A tryptophan on one of the target's strands sat in the middle of this site, with an arginine close by and hydrophobic patches to either side. The target was a replication initiation factor domain-containing protein from Streptococcus agalactiae, possibly a single domain of it, and the binder was a 66-residue miniprotein.

Target sequence: SEFVLEKKGRPTATKEFRSDTGKLETKYLGASRSEKQVRLYNKKKEQLENGTDKEKEFASQFKHWWRLEFQLRSRSVEEIFEVINTVVFKPFKFEGLPVETQIYLVALTRDKNLWKQLQRNTRAKYKKILET

Starting binder: MEREFYVFIPSSEFELFIRFRAEDPEAARRGRGNTTTLQIDIRAKDDPLLAEAARVALRILRELLR

The two are predicted to dock like this:
Amino acid sequence: SEFVLEKKGRPTATKEFRSDTGKLETKYLGASRSEKQVRLYNKKKEQLENGTDKEKEFASQFKHWWRLEFQLRSRSVEEIFEVINTVVFKPFKFEGLPVETQIYLVALTRDKNLWKQLQRNTRAKYKKILET
Amino acid sequence: MEREFYVFIPSSEFELFIRFRAEDPEAARRGRGNTTTLQIDIRAKDDPLLAEAARVALRILRELLR
């Protein structure tokens, strides 16, 4: 998967939609009628499927386009900061990997020139890990 | 009236677009509450750039909490 989106503290309603290959496509925190809802979804796929020709062309420039959305209904504007603080959002790619692998991946994501110094098999290995 | 702002962070390698929108309660009208939305678009050309863009987005969210 590509992201962690979880609520801190007590459980809340969640819903996920996944592709046939198991990749996350959409995740909701909060019920559909909830006054506080968080959504994470694959916007690139949505634009390629439903967009105008210009929108499809724009989306094609990017390998990834994700939209994270916080929505409040019938609440004060200031409460959005509380909602933001209650969720964990980050790319999921390092959890459960050996510590050495995590260190290499952090370095590679910070300095793209390091990719050029990797042997081909090593580069493919790390690229595959980042793509899952 | 609505309040809306956006932040665009262009880069040759990734883009972040952040849009905040809050409906004015007076404009919400007749039996409806107001809606406040914060949207973050993370657009990246490859996997390492997606991770970097997500980290920058998290930093911006933390700034909004101040």
């Amino acid at each position: 998967s590509e992201f962690v989106l979880e609520k801190k503290g007590r459980p809340t309603a969640t819903k996920e939609f996944r592709s046939d290959t198991g990749k996350l496509e959409t995740k909701y925190l909060g019920a559909s009628r909830s006054e506080k809802q968080v959504r994470l979804y694959n916007k690139k796929k949505e634009q390629l499927e439903n967009g105008t020709d210009k929108e499809k062309e724009f989306a094609s420039q990017f390998k990834h386009w994700w939209r994270l959305e916080f929505q409040l209904r019938s609440r004060s504007v200031e409460e959005i900061f509380e909602v933001i603080n209650t969720v964990v959002f980050k790319p999921f790619k390092f959890e459960g990997l050996p510590v050495e692998t995590q260190i290499y991946l952090v370095a590679l994501t910070r300095d793209k020139n390091l990719w050029k110094q990797l042997q081909r098999n090593t580069r493919a290995k790390y690229k595959k890990i980042l793509e899952t | 009236m609505e309040r809306e702002f956006y932040v665009f962070i262009p880069s040759s390698e990734f883009e972040l677009f952040i849009r905040f929108r809050a409906e004015d309660p007076e404009a919400a009208r007749r039996g409806r509450g107001n809606t406040t939305t914060l949207q973050i678009d993370i657009r990246a050309k490859d996997d390492p750039l997606l991770a970097e863009a997500a980290r920058v987005a998290l930093r911006i969210l933390r700034e909004l909490l101040r």

The binder's third strand paired with the target's backbone from Lys63 to Ser74, passing that tryptophan, Trp65. Its second helix covered target Phe3, Phe81 and Ile84. All structures and binding outcomes here were computational predictions, and none was measured. Each mutant was built on the working design, the best so far, and compared with it.

## Two helix leucines

With p.Leu50Phe and p.Leu61Ile, predicted binding stayed about level, so the starting binder was kept. Phe50 lay against target Phe3, His64 and Trp66, as leucine had, and Ile61 still met target Ile84. Both positions seemed to tolerate these hydrophobic swaps.

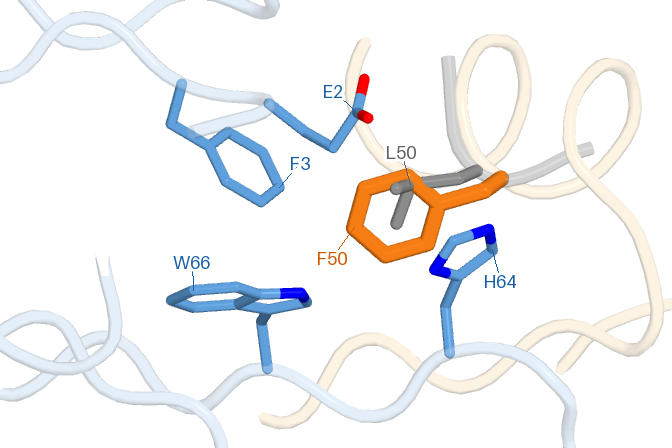
The p.Leu50Phe replacement near target Phe3, His64 and Trp66, with the old side chain gray, the new one orange and target residues blue. These views use one predicted model apiece and draw its polar contacts as dashes; a bond that most other predictions lack is treated as absent in the text.

## A ring and a proline

The pair p.Thr36Phe and p.Arg55Pro came out behind in the prediction. Phe36 added packing against target Ser76, Val77 and Ile80, but binder Asn34 lost its hydrogen bond to target Arg75. Proline, which lacks a backbone NH, may also have strained the helix.

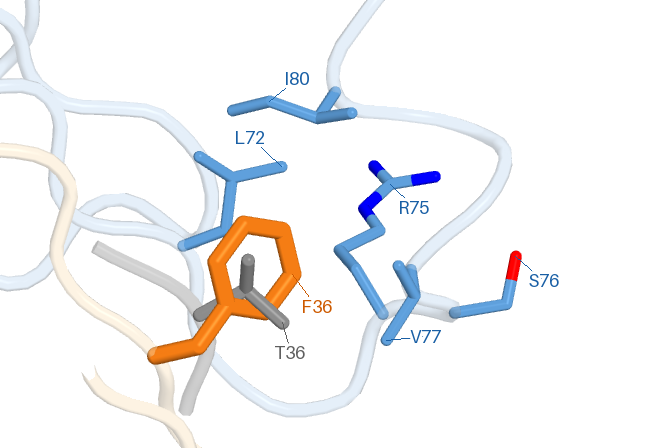
The p.Thr36Phe replacement with target Ser76, Val77 and Ile80.

## Along the helix face

Combining p.Leu58Phe and p.Leu61Asp was expected to reduce affinity. Phe58 reached target Val87, while Asp61 took leucine's place against target Ile84. A carboxylate on a hydrocarbon surface gives up water for little return, a plausible cost here.

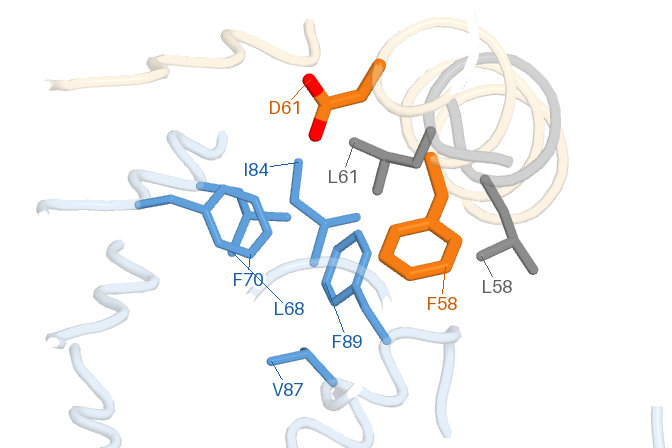
The p.Leu58Phe and p.Leu61Asp replacements amid target Phe70, Ile84, Val87 and Phe89.

## A mid-strand glutamate

The modelled interface deteriorated sharply with p.Glu13Gly and p.Ile40Glu. Ile40 had both paired with and packed against target Leu68, whereas Glu40 made no lasting contact. The binder adopted another pose, with the previously unengaged position 13 pairing with target Trp66. A charge probably could not fill isoleucine's role.

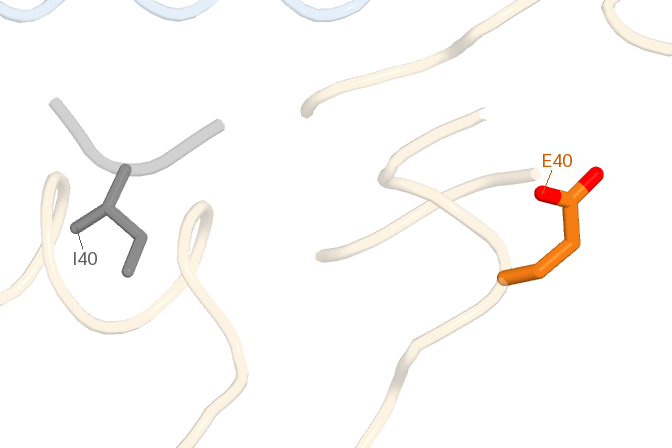
The p.Ile40Glu replacement, with the old binder overlaid on the new pose and no target residue near enough to draw.

## Four scattered sites

A mutant carrying p.Glu15Leu, p.Ala44Gly, p.Glu52Ser and p.Arg55Trp underperformed in silico. Ser52 and Trp55 found target Val106 and Ile103, respectively, but Leu15 only grazed target Phe62, where glutamate had packed. Gly44 kept its backbone bonds, though glycine's flexibility may have loosened the strand's end.

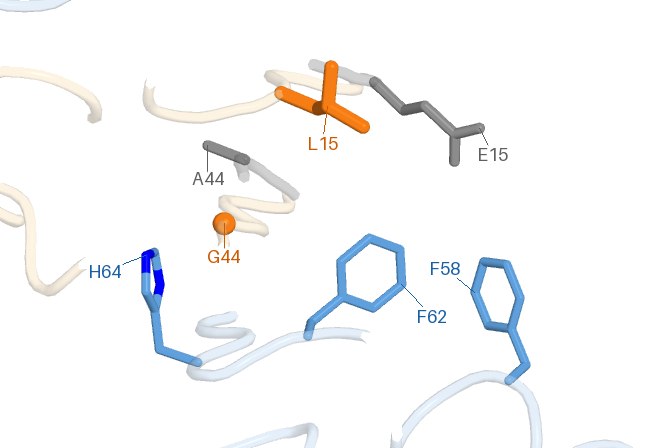
The p.Ala44Gly and p.Glu15Leu replacements near target Phe58, Phe62 and His64.

## Isoleucine and methionine

Together, p.Leu38Ile and p.Leu50Met were expected to enhance affinity, and this became the working design. Ile38 held on to target Phe70 but left Ile80 and Ile84. Met50 gave up target Trp66, kept Phe3 and His64, and gained a hydrogen bond to Ser1 involving the backbone. Binder Lys45 also settled against target Gln61 and Phe62. Isoleucine's preference for strands may have helped, but neither replacement could be credited alone.

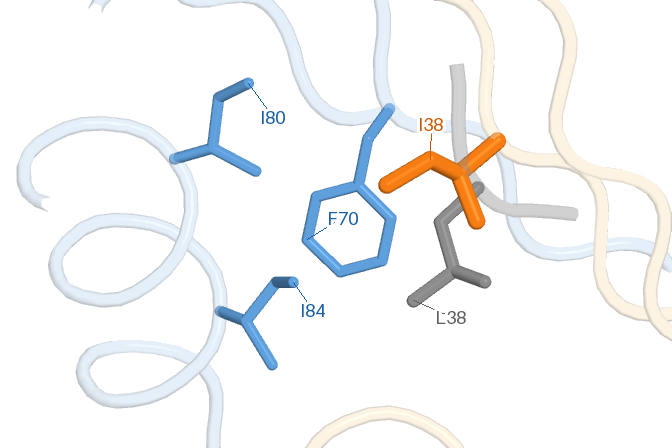
The p.Leu38Ile replacement with target Phe70, Ile80 and Ile84.

## Acids to amides

Introducing p.Asp41Gln and p.Asp47Asn was computed to be unfavorable. Gln41 still hydrogen-bonded to target Trp65, but the salt bridge to Arg67 became a neutral hydrogen bond. Asn47 kept the bond to target His64 while losing Ser1 and Lys63. This basic stretch of the target appeared to prefer negative charge.

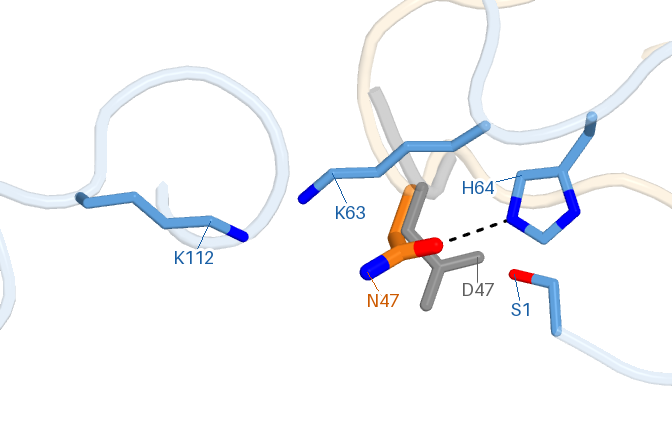
The p.Asp47Asn replacement near target Ser1, Lys63 and His64, with the old binder overlaid on the new pose.

## Both ends of the strand

The set p.Asn34Ser, p.Thr36Glu, p.Ile42Ala and p.Asp46Ala fell far behind in the prediction. Backbone pairing survived at positions 34, 36 and 42, and Ala46 remained peripheral. Glu36, however, lost threonine's packing on target Ile80, and Ala42 removed bulk that may have supported the strand.

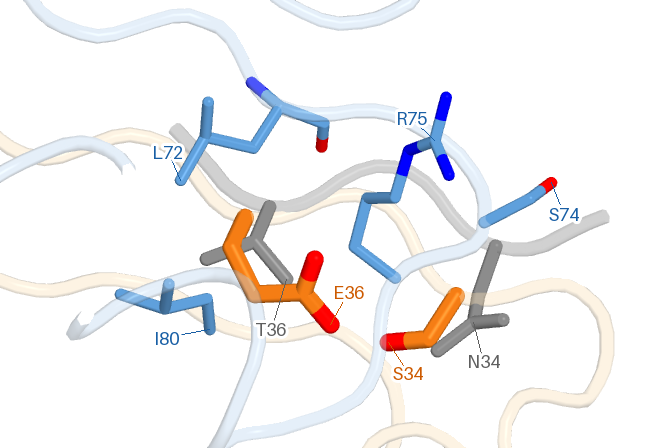
The p.Thr36Glu and p.Asn34Ser replacements beside target Leu72, Ser74 and Ile80.

## Neighboring phenylalanines

With p.Asn34Ser, p.Thr35Lys, p.Ile42Phe and p.Arg43Phe, the mutant underperformed badly in silico. Contacts at 34 and 35 were unchanged. Phe42 added packing on target Trp66 and Leu68, but Phe43 missed target Phe58, which arginine had reached. Binder Arg19 also came near target Arg67, a potentially repulsive pairing.

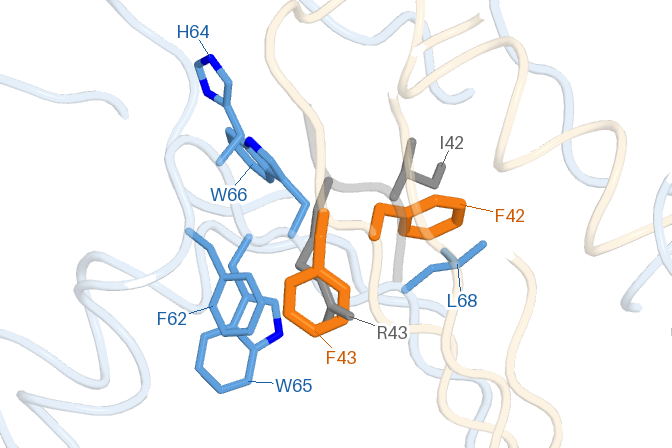
The p.Arg43Phe and p.Ile42Phe replacements near target Phe62, Trp65, Trp66 and Leu68, with the old binder overlaid on the new pose.

## Glutamates in the loop

The modelled interface deteriorated with p.Lys45Glu and p.Asp46Glu. Lysine had rested against target Gln61 and Phe62, probably through its long hydrocarbon stem, while Glu45 only brushed the surface. Position 46 stayed marginal, and binder Ala44 lost its backbone bond to target Lys63.

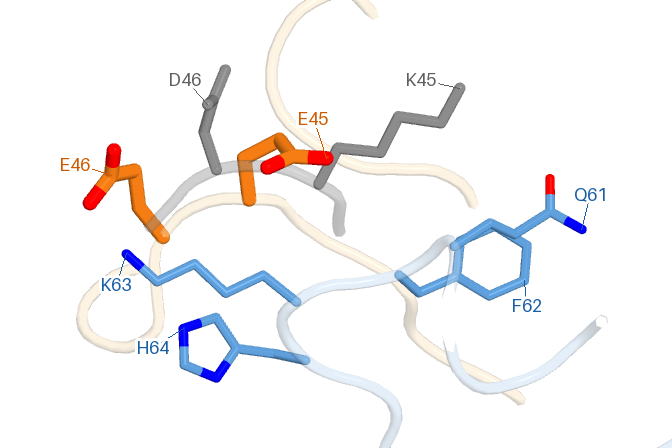
The p.Lys45Glu and p.Asp46Glu replacements by target Gln61, Phe62, Lys63 and His64.

## Across strands and helix

The combination p.Glu15Met, p.Thr37Val, p.Met50Ile and p.Arg62Lys was expected to reduce affinity. Met15 kept target Phe62, Val37 gained Glu69, and Lys62 added Ile84 and Asn85. Ile50 reached target Trp66 but lost the Ser1 bond, and binder Lys45 lost its packing. The contacts left the cause unclear.

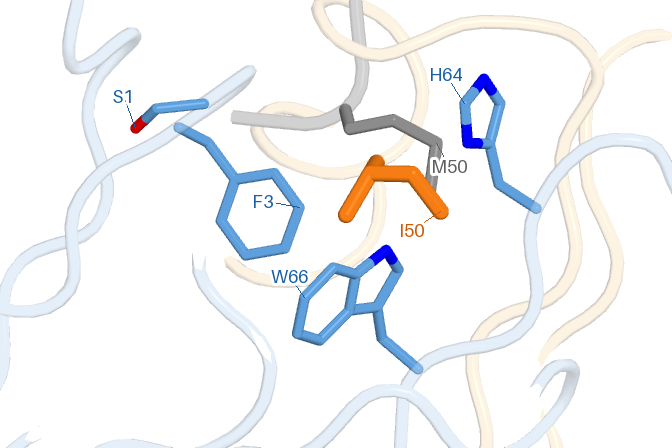
The p.Met50Ile replacement with target Ser1, Phe3, His64 and Trp66.

## A mid-strand lysine

The replacements p.Ile40Lys, p.Asp41Glu, p.Arg55Ile and p.Leu61Phe were computed to be strongly unfavorable. No reliable pose emerged, so new contacts could not be read. The original residues had engaged target Leu68, Arg67, Phe89 and Ile84, respectively. As with Glu40, a charge facing target Leu68 was a likely culprit.

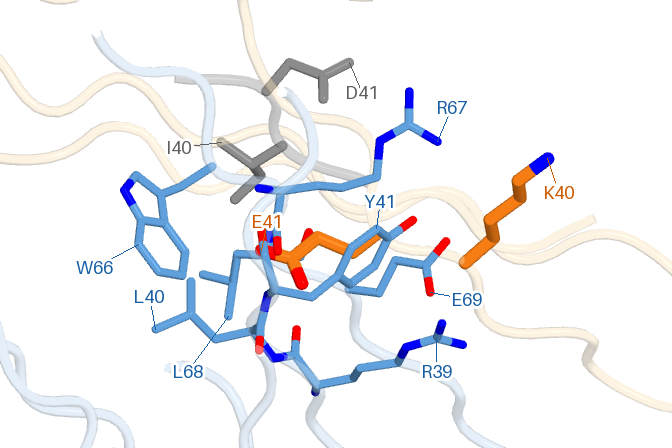
The p.Asp41Glu and p.Ile40Lys replacements overlaid on the earlier design's pose, near target Trp66, Arg67 and Leu68.

## Two aliphatic side chains

Predicted affinity dropped steeply with p.Asp41Ile and p.Met50Leu. Ile41 leaned on target Arg67 but could form neither the salt bridge nor the hydrogen bond to Trp65. Leu50 lost the bond to target Ser1. Since leucine had served there in the starting binder, position 41 seemed the larger problem.

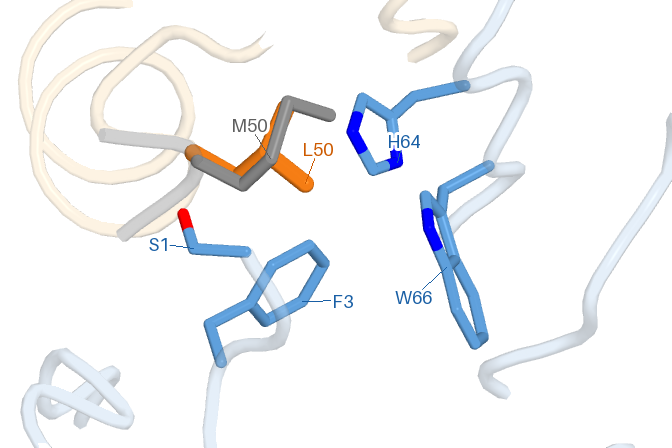
The p.Met50Leu replacement beside target Ser1, Phe3, His64 and Trp66.

## Polar residues exchanged

A mutant with p.Thr36Val, p.Gln39Leu, p.Arg43Tyr and p.Asp47Leu came out behind in the prediction. Val36 preserved threonine's contacts. Leu39 lost the hydrogen bond to target Glu69 and the packing on Arg67, Tyr43 missed target Phe58, and Leu47 left target Lys63. These positions seemed better served by their original side chains.

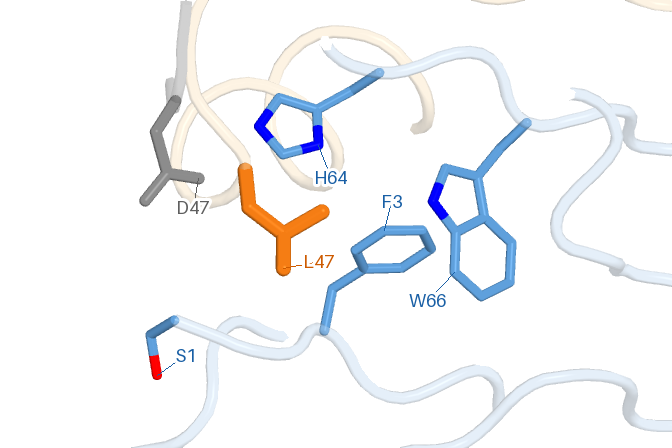
The p.Asp47Leu replacement near target Ser1, Phe3 and His64, with the old binder overlaid on the new pose.

## Two tyrosines

Adding p.Ala44Tyr and p.Arg55Tyr made the modelled interface deteriorate greatly. Tyr44 packed against target His64 while binder Asp47 and Met50 lost their packing there, which suggested crowding. Tyr55 met target Arg110, abandoning arginine's hydrogen bond to the backbone of Phe89.

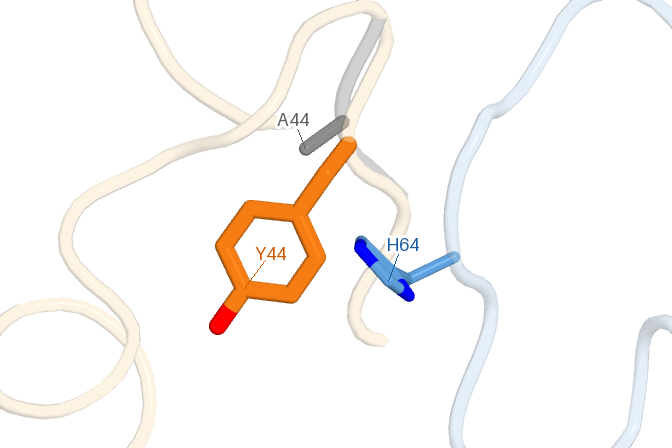
The p.Ala44Tyr replacement at target His64, with the old binder overlaid on the new pose.

## Near the strand's start

With p.Ala22Arg, p.Asn34Ser, p.Thr36Val and p.Arg62Lys, the mutant outperformed the working design in silico and replaced it. Arg22 bonded to the backbone of target Ser74, where alanine had made no lasting contact. Ser34 and Val36 kept the existing contacts, and Lys62 retained target Phe81 while adding Ile84 and a hydrogen bond to Asn85. Only Arg22 had not appeared in a losing mutant, which made it a candidate for the gain without proving it.

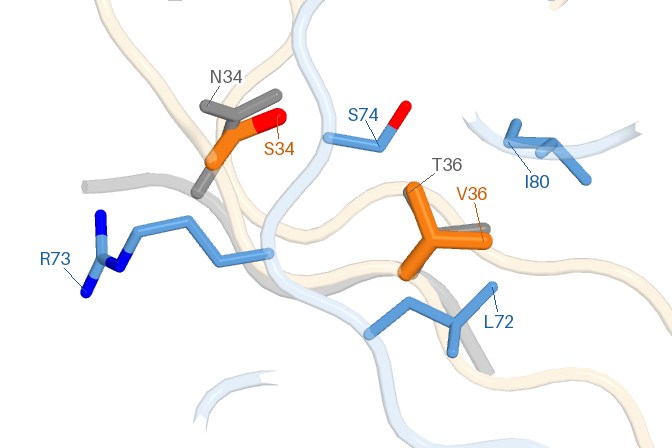
The p.Thr36Val and p.Asn34Ser replacements along target Leu72, Arg73, Ser74 and Ile80.

## Threonines, loop and helix tip

The set p.Thr35Val, p.Thr37Asn, p.Asp47Asn and p.Leu65Ala was computed to be unfavorable. Val35 gained target Arg73, Asn37 bonded to Gln71, and Asn47 added Lys63. Ala65 still touched target Phe81, though with a smaller side chain. Binder Arg22 lost its bond to target Ser74 and binder Leu58 left Ile84, losses that may have outweighed the additions.

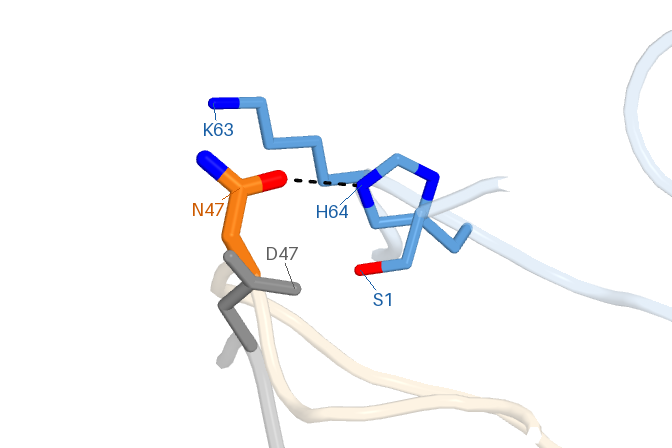
The p.Asp47Asn replacement near target Ser1, Lys63 and His64.

## What the predictions favored

The best design overall carried p.Ala22Arg, p.Asn34Ser, p.Thr36Val, p.Leu38Ile, p.Leu50Met and p.Arg62Lys. Its interface was confidently modelled, and it came out ahead of the starting binder in the prediction.

Final binder: MEREFYVFIPSSEFELFIRFRREDPEAARRGRGSTVTIQIDIRAKDDPLMAEAARVALRILKELLR

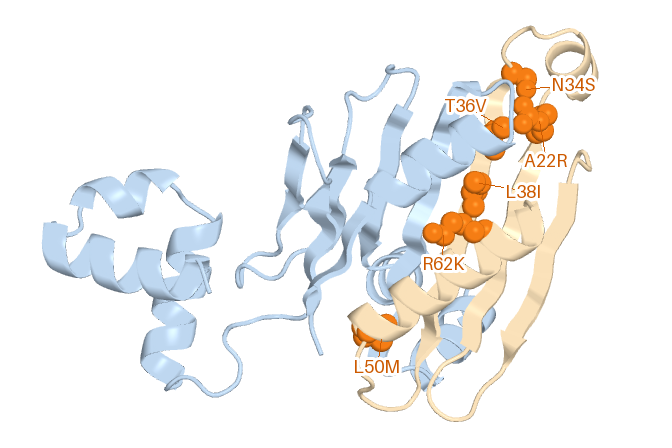
The final complex, with the target pale blue, the binder pale orange and side chains that differ from the start as orange spheres.

The predictions favored a binder strand paired with the target from Lys63 to Ser74. On one face, uncharged Val36, Ile38 and Ile40 met target Ile80, Phe70 and Leu68, with Ile42 continuing the row. On the other, Gln39 bonded to target Glu69, Asp41 engaged Trp65 and Arg67, and the long Arg43 reached Phe58. A small Ala44, with Lys45 and Asp47, suited the region around target His64, while Arg22 secured the opposite end.

In the helix, the models favored hydrophobic Met50, Leu58, Leu61 and Leu65 over the target's nonpolar patches, with Arg55 and Lys62 bonding to target Phe89 and Asn85. They argued against charges at binder positions 36, 40 and 61, rings at 42 to 44, and replacing Asp41, Asp47 or Arg55. These warnings all came from combined replacements, so they remained inferences.